# Designing a Nanobody Against Protein C10

A methionine on a helix of molluscan Protein C10 sits at the heart of the site studied here, enclosed by both the loops and the framework of a 121-residue nanobody. All structures and effects on binding are computed, and none has been tested experimentally.

Target sequence: MAAPLQHFSLQDCKNALSDVLDALKEGENFQRLEEAKISAGNDMLRTMQIVFPVATNIQMTVIERYGFPPDGEGIIRFTQAVKMYEKQDEEIQQLNHALKTLLIPSVTVVPSGPEQHNGS

Starting nanobody: QVQLVESGGGSVQAGGSLRLSCAASGVTSGIYTMGWFRQAPGKQREFVAAINIWFDSTYYADSVKGRFTITRDNAKNTMYLQMDSLKPEDTAVYYCNALSGLPPESVKNYWGQGTQVTVSS

Backbone model:
């Protein structure tokens, strides 16, 4: 039985997503993520190689507290649970959207316009 | 080891469409992102599109945004690139890319052998 987490409720999902967002925005984890983004620059292959793994590693440590194995299978199972609850709950939709937006390379985010002339 | 096999390349007139596929096989459980890069003769390989599997997010090069769409089949390690409104400058060998980050101390970078896309005027 690979599912001792039959107790991952909708409220647990909200808490877990909030914890992941907090971990990505604070302290040593935020500094590590920012350093990775700087190292990658505006190069997408480097972002995929450097930034994505750092963000994922931070997420793994958080979701482990909710009983997901800290590996690729755990991340996939967490993401599937989020997608399931996202269909039922607008707050989860908003939290998940914030998470995805936080991982976009900073040079491409524009509040109201096209992404290709962000300038930095 | 991960094996990547591209398909769907070919010749098309400008304005036409093609759909590329990339099937991943082998030890695929740690793949966290897949993407498409392309290389025209005498030019450097350039990024086209990517998907982050764990966050279910997509990214596009400015030159293809609005014309190309990257998708992934549910629960499969198969990725697609729908290419619409093709231009002669899209002519290139298209390479599938996958990155595996588990365990975290080594990210492994896998490339397919490529599929030719030729867009004629």
């Amino acid at each position: 039985m690979a599912a001792p987490l039959q107790h991952f409720s909708l409220q647990d999902c909200k808490n877990a997503l909030s914890d992941v967002l907090d971990a990505l925005k604070e302290g040593e984890n935020f500094q590590r993520l920012e350093e990775a983004k700087i190292s990658a620059g505006n190069d997408m292959l480097r972002t995929m190689q450097i930034v994505f793994p750092v963000a994922t590693n931070i997420q793994m440590t958080v979701i482990e507290r909710y009983g997901f194995p800290p590996d690729g299978e755990g991340i996939i199972r967490f993401t599937q649970a989020v997608k399931m609850y996202e269909k039922q709950d607008e707050e989860i939709q908003q939290l998940n959207h914030a998470l995805k937006t936080l991982l976009i390379p900073s040079v491409t985010v524009v509040p109201s316009g096209p992404e290709q002339h962000n300038g930095s | 080891q991960v094996q990547l096999v591209e398909s769907g390349g070919g010749s098309v007139q400008a304005g036409g469409s093609l759909r590329l596929s990339c099937a991943a096989s082998g030890v695929t459980s740690g793949i966290y992102t897949m993407g498409w890069f392309r290389q025209a003769p005498g030019k450097q390989r350039e990024f086209v599109a990517a998907i982050n599997i764990w966050f279910d997010s997509t990214y596009y090069a400015d030159s293809v945004k609005g014309r190309f769409t990257i998708t992934r089949d549910n629960a499969k390690n198969t990725m697609y690139l729908q290419m619409d409104s093709l231009k002669p400058e899209d002519t290139a060998v298209y390479y599938c890319n996958a990155l595996s980050g588990l365990p975290p101390e080594s990210v492994k970078n896998y490339w397919g052998q490529g599929t030719q896309v030729t867009v004629s005027s």

Residues are numbered sequentially along each chain, without an antibody numbering scheme. The methionine is target M48, and the nanobody's binding loops are CDR1, CDR2 and CDR3. Each mutant is built from the running best and compared with it.

## 1. Y32→F

Per the model, Y32→F probably leaves recognition of the target intact. In CDR1, Y32 hydrogen-bonds to the backbone of target M48 and lies against target F52 and P53. Phenylalanine lacks the hydroxyl and retains only P53. The pose shifts, and binder T33 loses target F52 while binder P104 gains target P53, which may compensate. The starting design remains the running best.

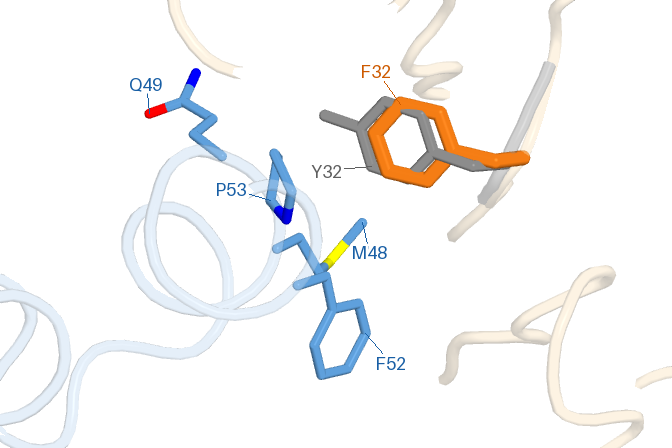
Y32→F near target M48, Q49, F52 and P53, with the old side chain gray, the new one orange and target residues blue. These views use one predicted model apiece and draw its polar contacts as dashes; the text counts only contacts that most of the models share.

## 2. F55→I

For F55→I, the prediction is enhanced binding. This CDR2 phenylalanine rests against target Q59, L99 and L103, whereas isoleucine only grazes target Q59, T79, K100 and L103. As the pose shifts, however, binder W54 gains target M60 and I76, and binder P104 reaches target P53. The smaller side chain may let its neighbors settle closer. This mutant becomes the running best.

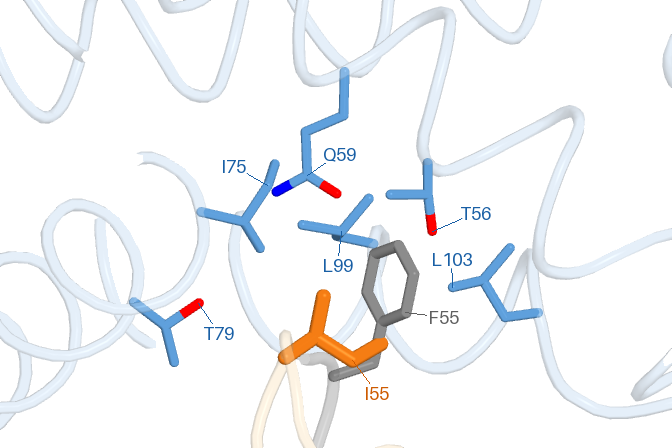
F55→I near target T56, Q59, I75, T79, L99 and L103.

## 3. D56→P

The main point about D56→P is that it is expected to leave the interaction about as strong. In CDR2, D56 forms a salt bridge with target K83 and a backbone hydrogen bond to target K100. Proline gives up both and sits against target L99 and K100. In the shifted pose, binder T58 and Y59 engage target K100, while binder W54 loses target M60, G72 and I76. Gains and losses appear to cancel, and D56 stays.

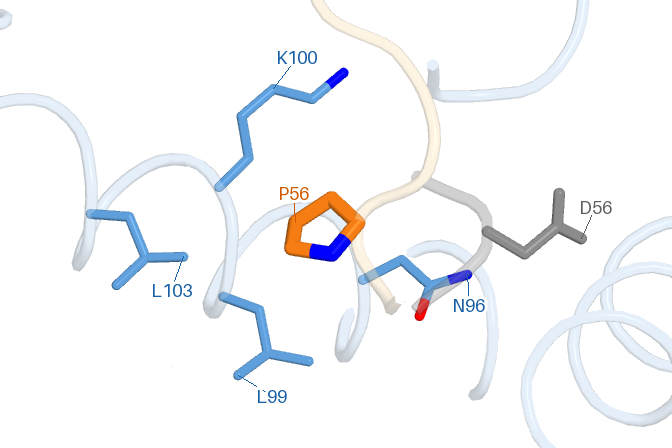
D56→P near target N96, L99, K100 and L103, with the old binder laid onto the new pose.

## 4. V107→L

Predicted binding after V107→L is about the same. The longer CDR3 side chain exchanges target P53 for Q49. Binder P104 also loses target P53, and binder W54 loses target M60. Either aliphatic residue seems acceptable here, and V107 is kept.

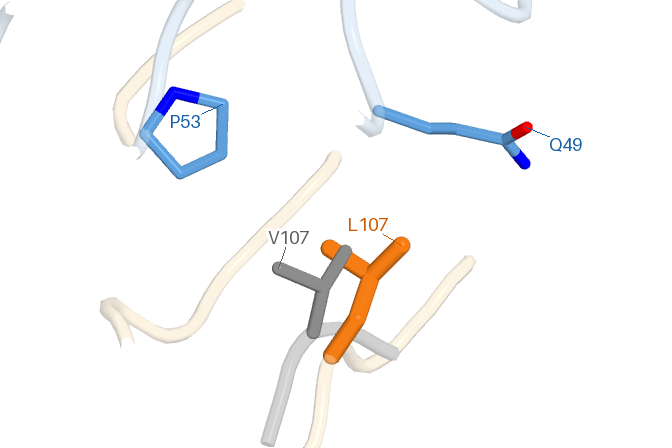
V107→L beside target Q49 and P53.

## 5. I55→V

With I55→V, modeled binding suffers. Valine, one carbon smaller, replaces isoleucine's light contacts with packing against target K100. The pose shifts, and binder W54 leaves target T56, M60 and G72 for A55 and Q59, hydrogen-bonding to the latter. Since both phenylalanine and valine fare worse, isoleucine may be the right size to position its CDR2 neighbor. I55 stays.

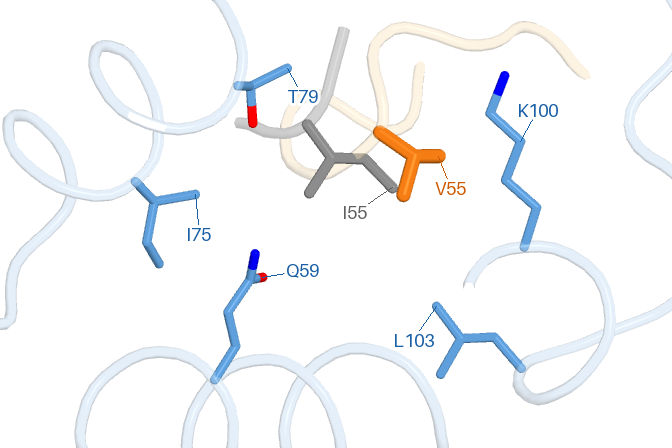
I55→V near target Q59, I75, T79, K100 and L103.

## 6. Y32→V

According to the model, Y32→V probably impairs recognition. Valine makes no lasting target contact, so tyrosine's hydrogen bond to target M48 and its packing with target F52 and P53 all disappear. Binder W54 also loses target M60. Given that phenylalanine is tolerated in the starting design, the ring's reach probably matters more than the hydroxyl. Y32 is retained.

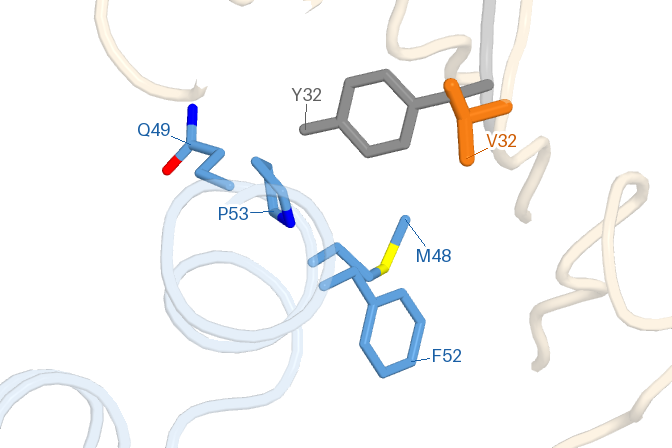
Y32→V near target M48, Q49, F52 and P53.

## 7. N109→Y

The predicted effect of N109→Y is reduced binding. In CDR3, N109 just brushes target L45 and Q49. Tyrosine presses more fully against target Q49, but the pose shifts, binder Y32 loses its hydrogen bond to target M48, and binder W54 loses target M60. The added bulk may disturb the wider fit. N109 stays.

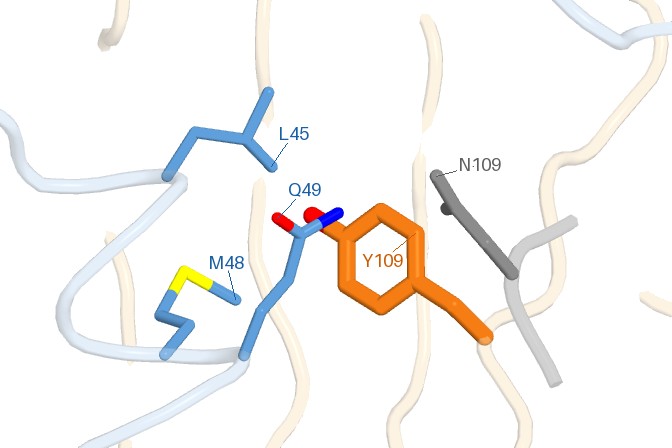
N109→Y near target L45, M48 and Q49.

## 8. L99→R

What matters about L99→R is that it is predicted to weaken the interaction. Binder L99, in CDR3, lies against target M48 and Q49. Arginine keeps both and adds target L45, so contacts alone do not explain the result. A plausible cost is placing a charge in a largely nonpolar patch without an acidic partner. The leucine is kept.

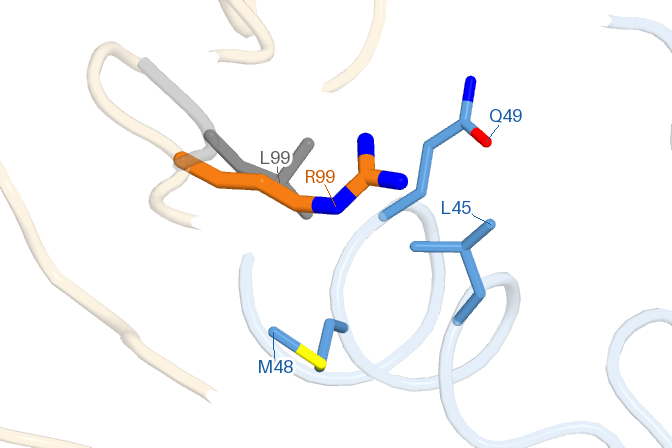
Binder L99→R beside target L45, M48 and Q49.

## 9. P103→Y

Binding after P103→Y is computed to be stronger. This CDR3 proline has no persistent target contact, while tyrosine lightly touches target P53 and N57. The ring may cover a little more of the helix, and removing proline may relax the loop, though such faint contacts leave the cause uncertain. This mutant becomes the running best.

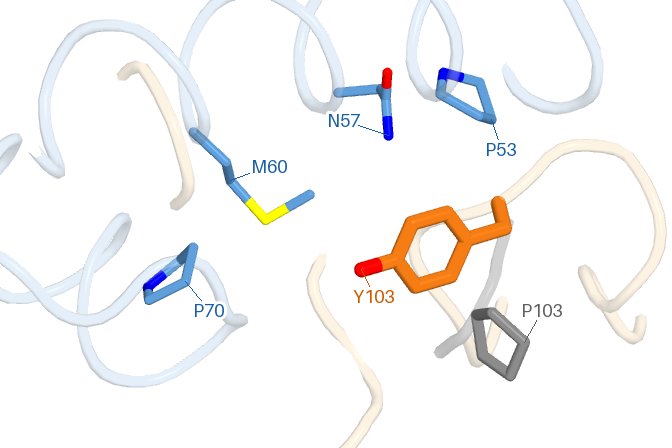
P103→Y near target P53, N57, M60 and P70, with the old binder laid onto the new pose.

## 10. D56→T

As for D56→T, predicted binding declines. Threonine still touches target K83 but loses aspartate's salt bridge to it and the backbone hydrogen bond to target K100. Binder I55 gains target L99, apparently too little in return. Proline also gives up these bonds, but its mutant finds new ways to engage target K100, which may explain the difference. D56 stays.

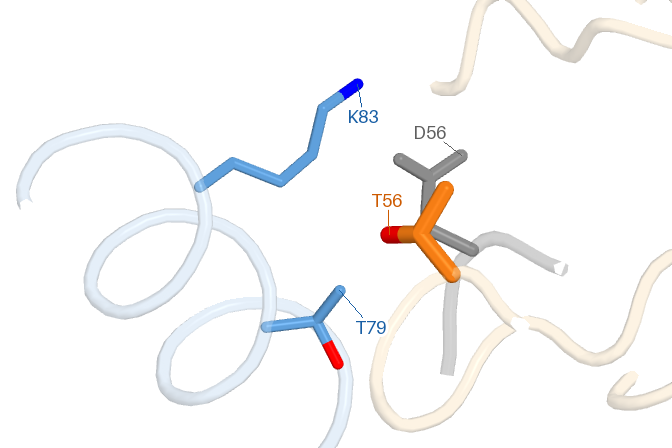
D56→T beside target T79 and K83.

## 11. P104→Y

The model suggests that P104→Y probably impairs recognition. In CDR3, P104 nestles against target P53, whereas tyrosine finds no stable contact. Proline's compact, rigid ring may hold this part of the loop against the helix, so a substitution that suits one position need not suit the next. P104 is retained.

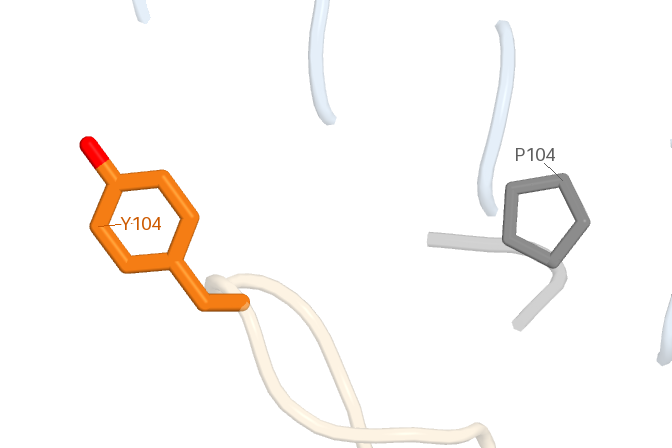
P104→Y, with the old binder laid onto the new pose and no target residue close enough to be drawn.

## 12. W54→F

For W54→F, the prediction is essentially no change in binding. In the running best, this CDR2 tryptophan contacts target T56 and I75 and makes a backbone hydrogen bond to target T79. Phenylalanine preserves these and adds target G72 and I76, while binder Y59 gains target P105. A single ring seems sufficient, but the added contacts bring no clear benefit. W54 is not replaced.

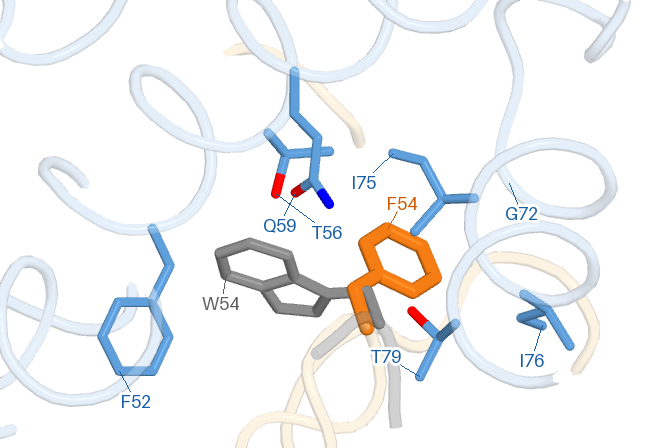
W54→F among target T56, G72, I75, I76 and T79.

## 13. Y59→F

The point to note about Y59→F is its predicted weakening of the interaction. Both CDR2 rings lie against target M44 and F52, and phenylalanine adds target I104. Elsewhere, binder T33 loses target F52 and binder D56 loses its backbone hydrogen bond to target K100. The hydroxyl shows no direct bond to the target, so it may help indirectly by organizing its surroundings. Y59 stays.

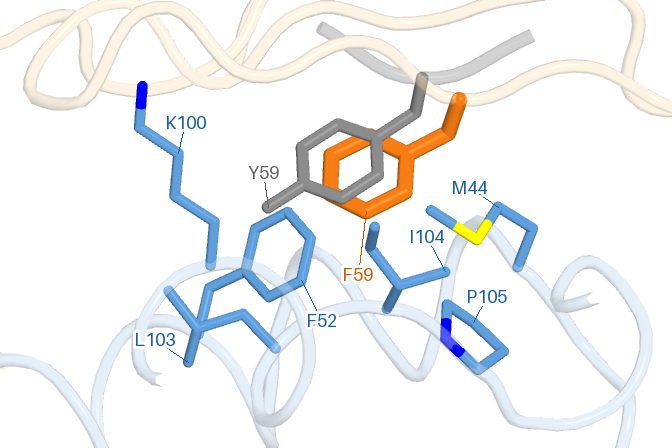
Y59→F near target M44, F52, K100 and I104.

## 14. A50→G

Modeled binding after A50→G is about unchanged. Glycine removes the CDR2 methyl group that touches target M48, while binder I55 gains target L99. This small contact seems dispensable, perhaps because other side chains still surround the methionine. A50 is kept.

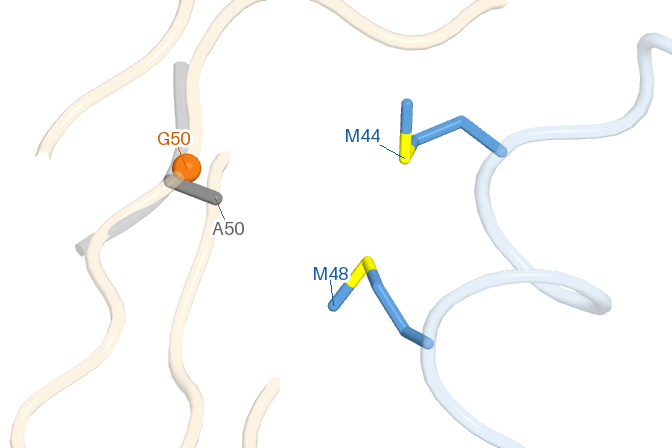
A50→G near target M44 and M48.

## 15. W54→Y

In the case of W54→Y, predicted binding improves. Tyrosine keeps tryptophan's contacts with target T56 and I75 and the backbone hydrogen bond to target T79, and adds target G72 and I76. Phenylalanine does the same without a gain, so these contacts do not explain the advantage. The hydroxyl may suit a partly exposed edge, although it shows no bond to the target. This mutant becomes the running best.

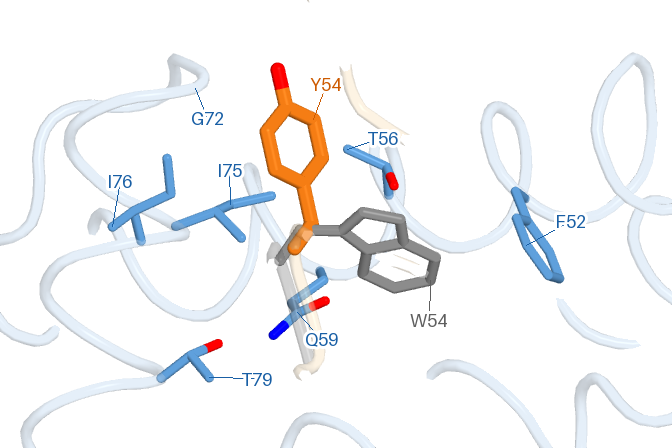
W54→Y among target T56, G72, I75, I76 and T79.

## The final design

The best design overall carries W54→Y + F55→I + P103→Y. It is predicted to bind far better than the starting nanobody, and its interface is modeled with confidence.

Final nanobody: QVQLVESGGGSVQAGGSLRLSCAASGVTSGIYTMGWFRQAPGKQREFVAAINIYIDSTYYADSVKGRFTITRDNAKNTMYLQMDSLKPEDTAVYYCNALSGLYPESVKNYWGQGTQVTVSS

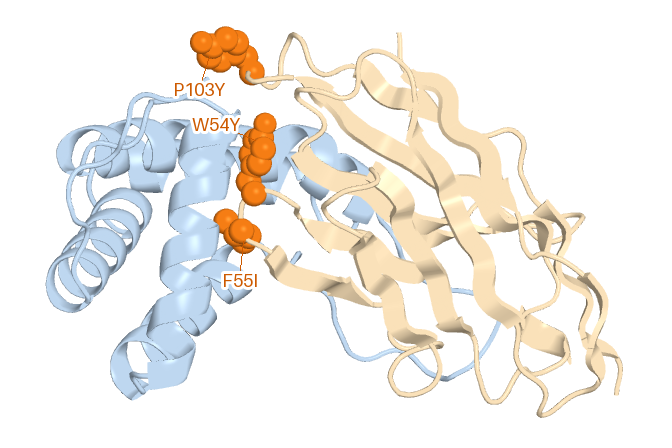
The final complex, with the target pale blue, the binder pale orange and side chains that differ from the start as orange spheres.

## What this target wants

The predictions favor nonpolar and aromatic coverage of target M44, L45, M48, F52 and P53. The binder supplies an aromatic ring at 32, leucine at 99, tyrosine at 59 and proline at 104. Its framework residues F37, F47 and W111 also contribute contacts, although they are never varied here.

In CDR2, the models prefer tyrosine at 54 against target T56, G72, I75 and I76, isoleucine at 55 beside target K100 and L103, and aspartate at 56 opposite target K83. In CDR3, they prefer tyrosine at 103 against target N57.

They disfavor valine at binder positions 32 and 55, threonine at 56, phenylalanine at 59, arginine at 99, and tyrosine at 104 or 109. Extra contacts are an unreliable guide on this surface, so each substitution is best judged by its effect on the whole modeled interface.